Mutating a minibinder against an ABM domain-containing protein

The target is an ABM domain-containing protein from Bacteroidota.

Target sequence: MTKKVFAYIWEYIVKEEYMTEFEKVYGPEGDWVQLFRKGKGYFATDLDQDMHSTNRFLTVDYWNTKEDRDNFHKKYSKEFLELDKHCERFTEQERLIGDFDTTMNRYYKM

Starting binder sequence: EREAVARLVIESARGPLPDLKNSQNLYLFYKAKGALEDGLTAADYEAEVERIARRKGVPESTVRLAFARALLSLQ

The predicted pose of the binder on its target:
């Protein structure tokens, strides 16, 4: 059985002195995921590190629907902006790769 | 000086206002809205547009339109 979700992918070029803190904050147990979990329909986040350019990371955030993601921003825009401002010091660039309709076979794990 | 920055935002924006369907437009919208709500001045506007554009890898014109869209939402 497959699942369809809304996803978006961000690329980050991370400053060397902030690599550890970036990984903590943007990782699956980090501050971003903790904030997103307040939103109805938040599903998951992946943090991907480029193996050949180790200061380059991608995040993939998954939501059940785009509407759920949009509603999160309407409700939590202040908290989002505060964390975003804090996090700007970690990176040189943060570029949107794109928005996606994602088909996946990820399952609930017991 | 809210009127001064509002005039600058309106006068410098060229093109159709962005829809918020894609994540880029949405995040730029909320970034711009937050800056305006925090009291971004006319004196700092151009520098903030350039800073956001550089960090996000988008044209300054795209950022200016996000500010125009955000300004409209606050009226």
């Amino acid at each position: 059985m497959t699942k369809k979700v809304f996803a978006y992918i961000w690329e980050y070029i991370v400053k060397e002195e902030y690599m550890t803190e970036f990984e903590k904050v943007y990782g699956p147990e980090g501050d971003w995921v903790q904030l997103f979990r307040k939103g109805k329909g938040y599903f998951a986040t992946d943090l991907d590190q480029d193996m050949h350019s180790t200061n380059r990371f991608l995040t993939v955030d998954y939501w059940n629907t785009k509407e759920d993601r949009d509603n999160f921003h309407k409700k939590y825009s202040k908290e989002f902006l505060e964390l975003d401002k804090h996090c700007e010091r970690f990176t040189e660039q943060e570029r949107l790769i794109g928005d996606f309709d994602t088909t996946m076979n990820r399952y609930y794990k017991m | 000086e809210r009127e001064a920055v509002a005039r600058l935002v309106i006068e410098s924006a060229r093109g159709p206002l962005p829809d918020l369907k894609n994540s880029q437009n949405l995040y730029l919208f909320y970034k711009a809205k937050g800056a305006l709500e925090d009291g971004l001045t006319a004196a700092d506007y151009e520098a903030e547009v350039e800073r956001i554009a550089r960090r996000k890898g988008v044209p300054e014109s795209t950022v200016r339109l996000a500010f125009a869209r955000a300004l409209l939402s606050l009226q």

All structures here are modeled, and the effects on binding are computed estimates that no experiment has tested.

Do the binder mutations Tyr30 to Phe and Arg55 to Trp push predicted affinity up or down?

Result: Down, so the starting design remains the baseline, the best design so far. Arg55, in the binder's third helix, forms a salt bridge with target Glu94 and hydrogen bonds to the backbone of target Glu88 and Thr91. Trp gives these up, though it gains contact with target Gln93. Phe30 keeps the tyrosine's contacts with target His73 and Ser77. Removing a positive charge from an acidic patch is a plausible cause, but the mutations are not tested separately.

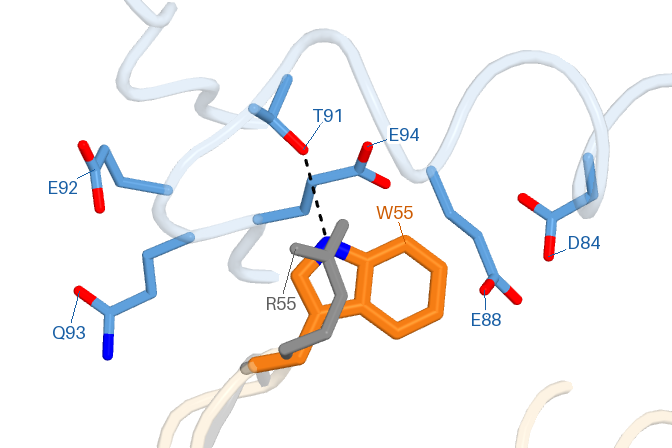
Arg55 to Trp near target Glu88, Thr91 and Glu94, with the old side chain gray, the new one orange and target residues blue. Throughout, dashed lines are the polar contacts of just the one model drawn; the text follows the consensus of the predictions, so the two can differ.

Are Leu20 to Trp, Ser23 to Ala and Lys31 to Glu likely to hurt the interaction?

Result: Yes, severely in the prediction, and the baseline stands. The model finds no reliable placement for this variant, so only the old contacts can guide us. Leu20 only grazes the target. In the binder's second helix, Ser23 hydrogen bonds to target Arg69 and Asp99, and Lys31 pairs with target Asp84 and Glu88. Ala has no hydroxyl to offer, and Glu would bring acid against acid; either could contribute.

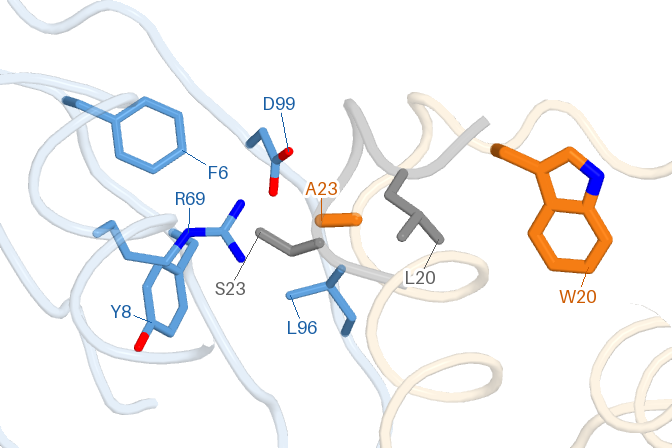
Ser23 to Ala and Leu20 to Trp, with target Arg69, Leu96 and Asp99.

Does Arg55 to Ile, alone, leave binding unchanged?

Result: No, predicted binding goes down, and we discard the variant. Ile still rests against target Glu88 and keeps the backbone hydrogen bond to target Glu94, but the salt bridge and the bonds to target Thr91 disappear. This suggests that the position needs arginine's charged, hydrogen-bonding tip as well as its bulk.

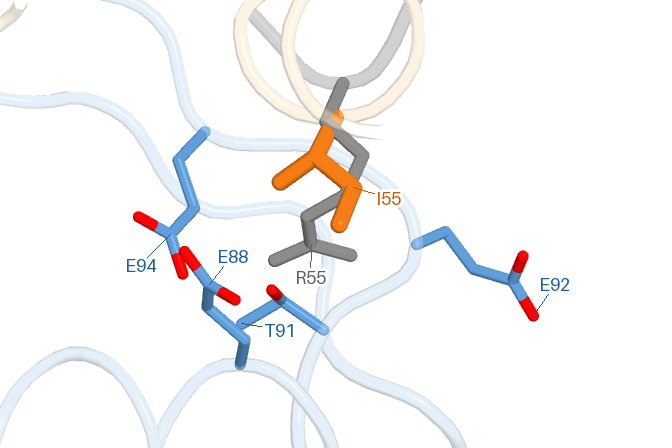
Arg55 to Ile, with target Glu88, Thr91 and Glu94.

Is binding preserved, improved or reduced following Lys56 to His?

Result: Preserved, by the model's estimate, and Lys stays. At the end of the binder's third helix, His trades the salt bridge with target Glu94 for a hydrogen bond to that residue's backbone, while still leaning on it. This charge pair appears replaceable, perhaps because binder Arg55 already engages the same acid.

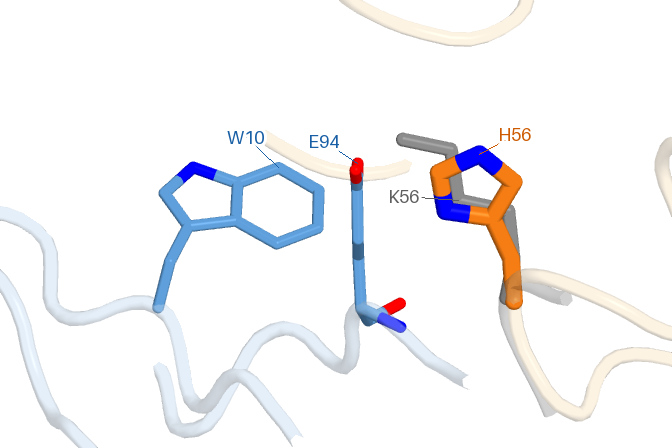
Lys56 to His, with target Trp10 and Glu94.

How would you describe the impact of Ser23 to Arg, Tyr30 to Leu and Arg51 to Asn?

Result: Strongly negative in the prediction, so none is kept. No dependable complex emerges. Arg23 would put a long, positive side chain where a small serine bonds to target Arg69. Leu30 removes the ring lying against target His73, and Asn51, in the binder's third helix, cannot maintain the salt bridge to target Glu88. We cannot apportion the blame.

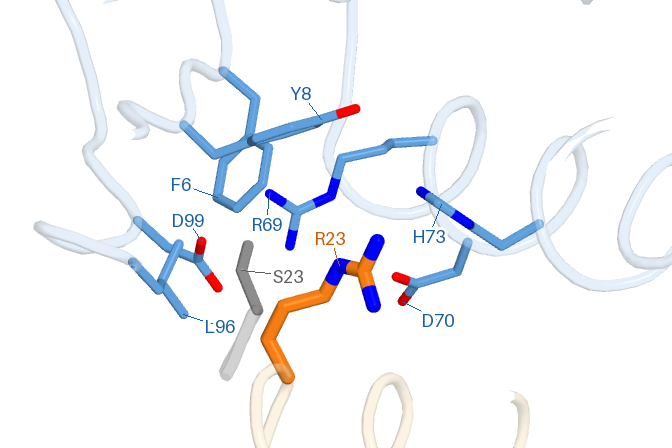
Ser23 to Arg, with target Arg69, Leu96 and Asp99.

Which way does Gly34 to Glu move predicted affinity?

Result: Down, and the baseline keeps Gly. This second-helix position scarcely reaches target Leu81, whereas Glu presses against it. Why should added contact hurt? Possibly a carboxylate gives up water beside a hydrophobic residue and finds no charged partner in return.

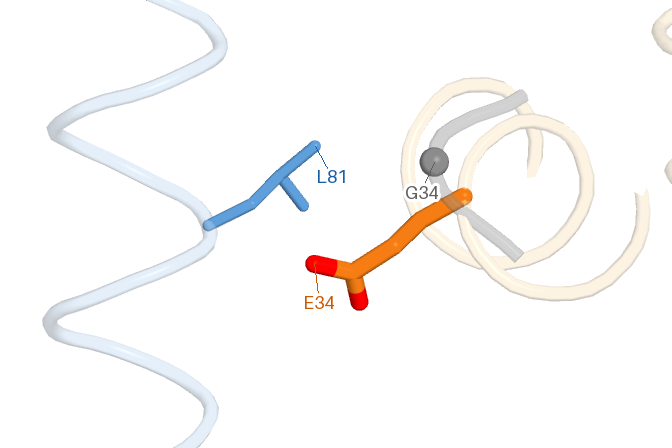
Gly34 to Glu beside target Leu81.

Would you expect Val5 to Ile and Leu72 to Arg to hurt the interaction?

Result: No, they are predicted to help, and this variant becomes the baseline. The positions lie in the binder's first and fourth helices, and neither has a lasting contact with the target, before or after. Elsewhere, binder Tyr27 gains a hydrogen bond to target Arg69, while binder Leu26 loses touch with target His73. The contacts do not clearly explain the gain.

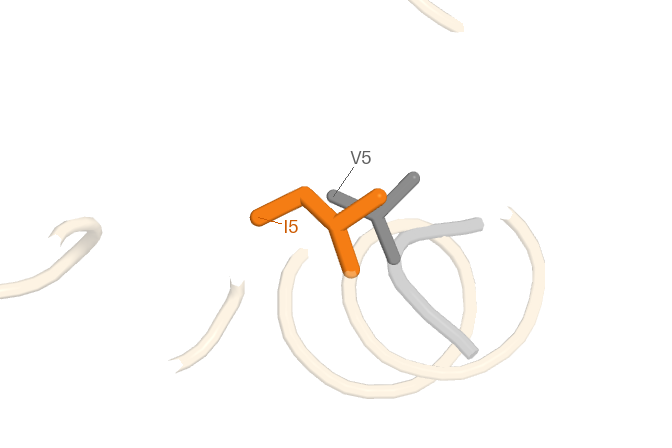
Val5 to Ile, with no target residue close enough to be drawn.

Is binding unchanged by Tyr27 to Gln, Tyr30 to Asn and Arg51 to Ile?

Result: No, predicted binding falls sharply, and we keep the baseline. The model cannot settle on a bound arrangement. Binder Tyr27 normally nestles against target Trp10, His73 and Phe80 and hydrogen bonds to target Tyr8, Arg69 and His73. Amides can make hydrogen bonds, but they lack the broad faces of Tyr27 and Tyr30. That loss probably matters, although the bridge from Arg51 to target Glu88 is removed too.

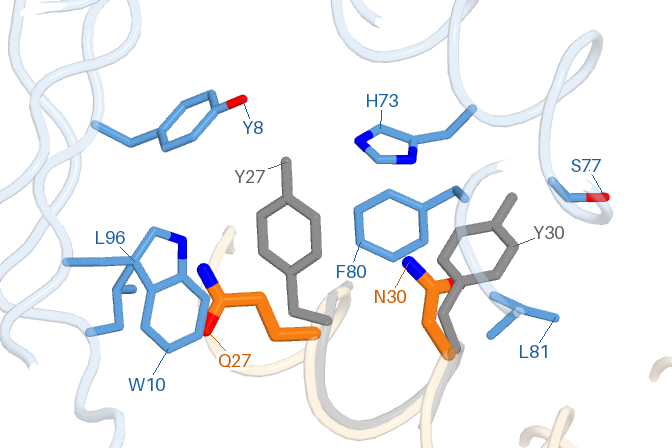
Tyr27 to Gln and Tyr30 to Asn, overlaid on the baseline's pose, with target Tyr8, Trp10, His73 and Phe80.

Does Lys31 to Gly preserve, improve or reduce binding?

Result: It reduces predicted binding, so Lys stays. The salt bridges to target Asp84 and Glu88 vanish, leaving only a glancing contact with target Leu81. These acids appear to reward a positive partner, and glycine may also make the binder's helix less stable.

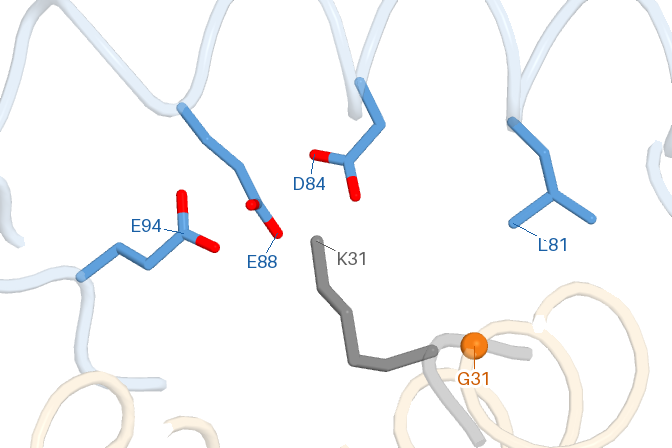
Lys31 to Gly, with target Leu81, Asp84 and Glu88.

What impact would you expect from Gly57 to Glu?

Result: Most likely positive, says the model, and we have a new baseline. Gly57, in the loop after the binder's third helix, has no consistent contact with the target. Glu reaches a target strand, lying against Gln93 and Arg95 and forming a salt bridge with the latter. Binder Lys31 also picks up a bridge to target Glu94. The added contacts apparently outweigh any repulsion from nearby target Glu11.

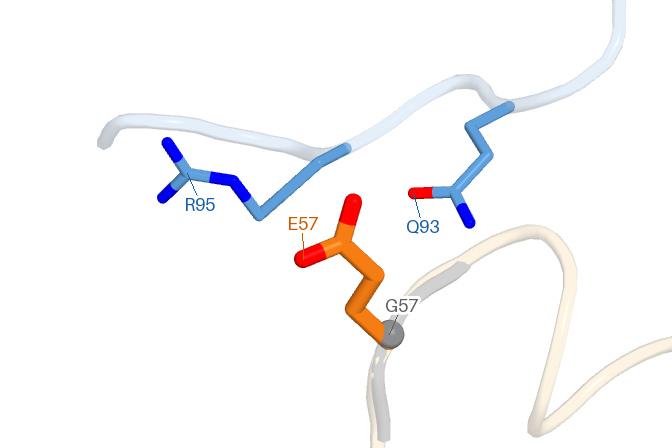
Gly57 to Glu, with target Gln93 and Arg95.

Does Leu26 to Asp send predicted affinity up or down?

Result: Down, by a large margin, and Leu stays. Leu26, in the binder's second helix, lies against target Arg69, so an acid might seem a natural partner. But Asp makes no salt bridge there; it hydrogen bonds to target His73 and sits close to the like charge of target Asp70. Binder Tyr27 also loses its bonds to target Tyr8 and Arg69. Repulsion and disturbance of the neighboring tyrosine may both contribute.

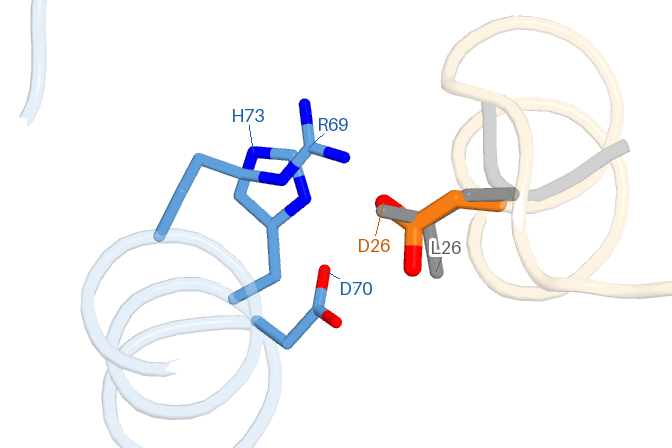
Leu26 to Asp, with target Arg69, Asp70 and His73.

Are Tyr30 to His, Arg51 to Val and Arg55 to Ser likely to weaken the interaction?

Result: Yes, the predicted loss is large, and the baseline holds. No trustworthy pose is found. Tyr30 spans target His73, Ser77 and Leu81, which a smaller ring may cover less well. Val and Ser remove the arginines serving target Glu88 and Glu94. The loss of Arg55 fits the earlier single mutation, but its share here is unknown.

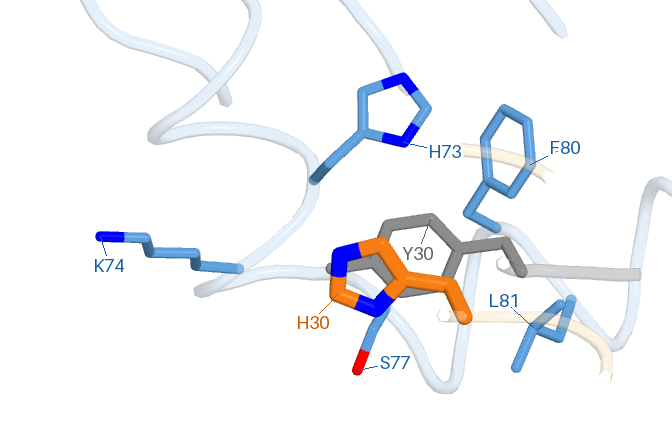
Tyr30 to His, with target His73, Ser77 and Leu81.

Do Asn22 to Ile and Gln24 to Trp leave binding as it is?

Result: No, predicted binding drops steeply, and neither is adopted. The variant has no convincing docked position. Binder Asn22, in a loop, just brushes target Asp99, while Gln24, early in the second helix, rests on target Leu96. Hydrophobic replacements might crowd this corner or unsettle the Ser23 between them, but that is conjecture.

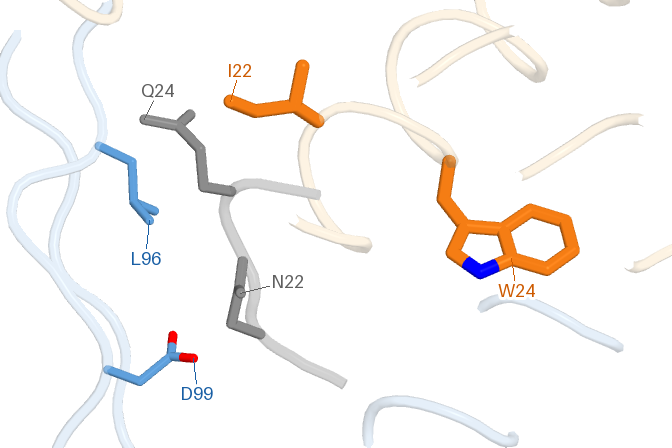
Gln24 to Trp and Asn22 to Ile, overlaid on the baseline's pose, with target Leu96 and Asp99.

Is binding preserved, improved or reduced after Leu26 to Arg, Lys31 to Tyr and Lys56 to Arg?

Result: Greatly reduced in the prediction, leaving the baseline in place. The model cannot position this variant with any certainty. Arg26 would bring positive charge toward target Arg69, and Tyr31 cannot replace the lysine's salt bridges to target Asp84, Glu88 and Glu94. Arg56 retains the charge facing target Glu94 and looks the mildest change, though none is isolated.

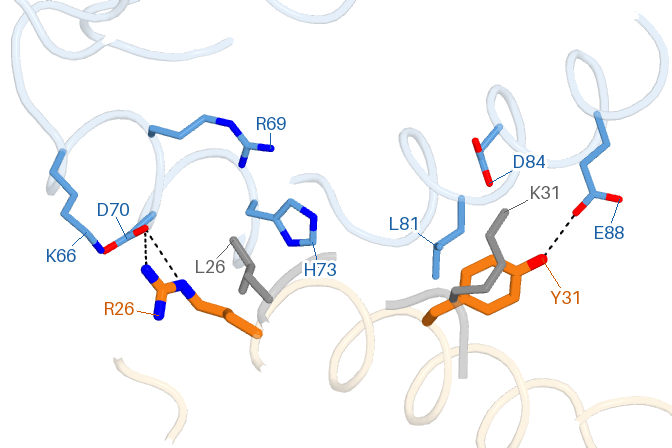
Lys31 to Tyr and Leu26 to Arg, with target Arg69, Asp70, Asp84 and Glu88.

How would you judge the impact of Asn22 to Thr, Leu71 to Val and Arg72 to Val?

Result: Positive, according to the model, and all three enter the baseline. Thr22 skims target Asp99 just as Asn did, and positions 71 and 72, in the binder's fourth helix, still make no persistent contact with the target. The interface offers no explanation. We do learn that the improved design can do without Arg72.

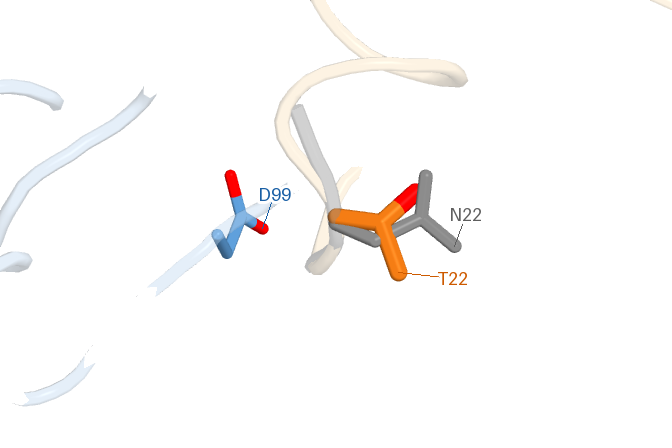
Asn22 to Thr near target Asp99.

Do Lys21 to Arg and Leu26 to Phe raise or lower predicted affinity?

Result: Neither, it seems, so the baseline is unchanged. Phe26 extends the leucine's contact with target Arg69 to Asp70 and His73. However, Arg21 loses the backbone hydrogen bond from this binder loop to target Lys66, and binder Tyr30 loses contact with target Ser77 and Leu81. The gains and losses may cancel.

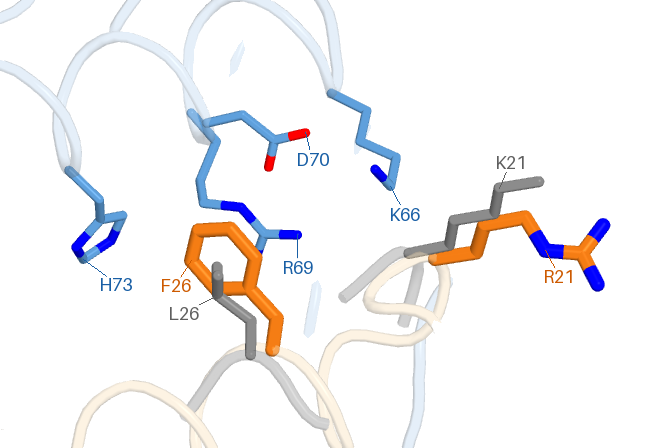
Leu26 to Phe and Lys21 to Arg, with target Lys66, Arg69, Asp70 and His73.

Is Glu57 to Trp likely to hurt the interaction?

Result: No, predicted binding stays about the same, and we retain Glu. Trp gives up the salt bridge to target Arg95, but it escapes the like charge of target Glu11, hydrogen bonds to target Gln93 and still covers both Gln93 and Arg95. Reaching this strand may matter more than the particular chemistry used.

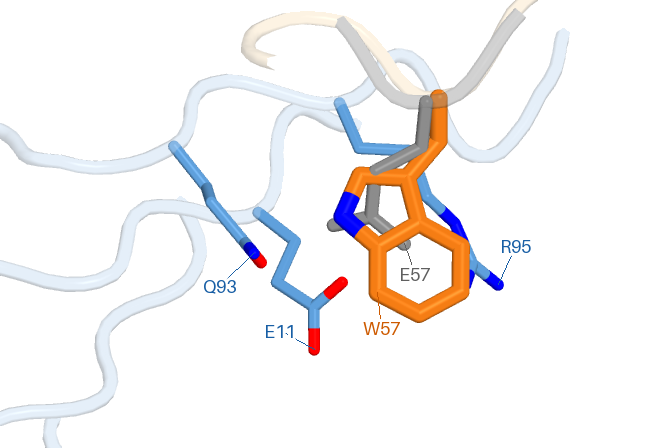
Glu57 to Trp, with target Glu11, Gln93 and Arg95.

Does binding stay unchanged with Leu26 to Lys and Tyr27 to Met?

Result: No, predicted binding goes far down, and the variant is dropped. Lys26 gains a salt bridge to target Asp70. Met27 still touches target Trp10 and Phe80 but loses the tyrosine's hydrogen bonds and packing with target Tyr8, Arg69 and His73. Losing the tyrosine is the likelier cause, though Lys26 may share responsibility.

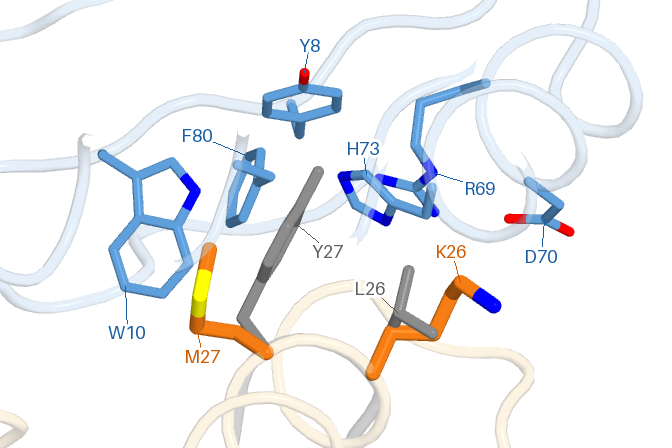
Tyr27 to Met and Leu26 to Lys, with target Tyr8, Trp10, Arg69, Asp70, His73 and Phe80.

The best design overall carries Val5 to Ile, Asn22 to Thr, Gly57 to Glu, Leu71 to Val and Leu72 to Val, the last by way of Arg. It is predicted to bind far better than the starting design, with a confidently modeled interface.

Final binder sequence: EREAIARLVIESARGPLPDLKTSQNLYLFYKAKGALEDGLTAADYEAEVERIARRKEVPESTVRLAFARAVVSLQ

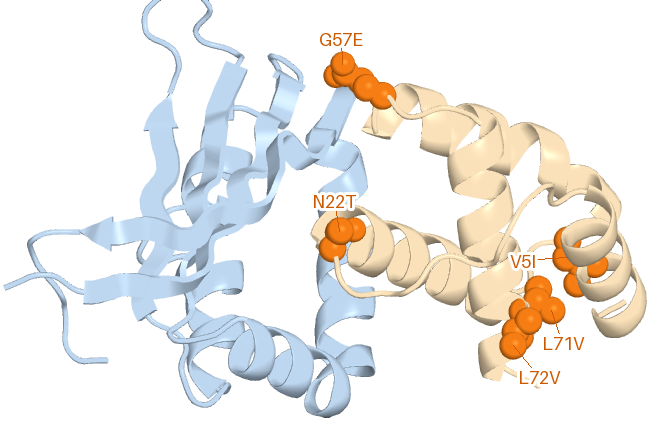
The final complex, with the target pale blue, the binder pale orange and side chains that differ from the start as orange spheres.

What, then, does this target want? The predictions favor a binder helix with tyrosine at 27, supplying a ring and hydrogen bonds among target Tyr8, Trp10, Arg69, His73 and Phe80. They also favor keeping Tyr30 along the target helix and the small, polar Ser23 between target Arg69 and Asp99, although these three residues are only ever changed in combinations. Binder position 26 suits an uncharged, hydrophobic side chain such as Leu or possibly Phe.

For the acidic patch of target Asp84, Glu88 and Glu94, the predictions favor binder Lys31 and Arg55, with less direct support for Arg51, while position 56 accepts Lys or His. Binder position 57 benefits from a side chain that reaches target Gln93 and Arg95, whether Glu or Trp. The models argue against acids at binder positions 26 and 34, stripping positive charge from 31 or 55, and trading away the hydrogen-bonding ring at 27.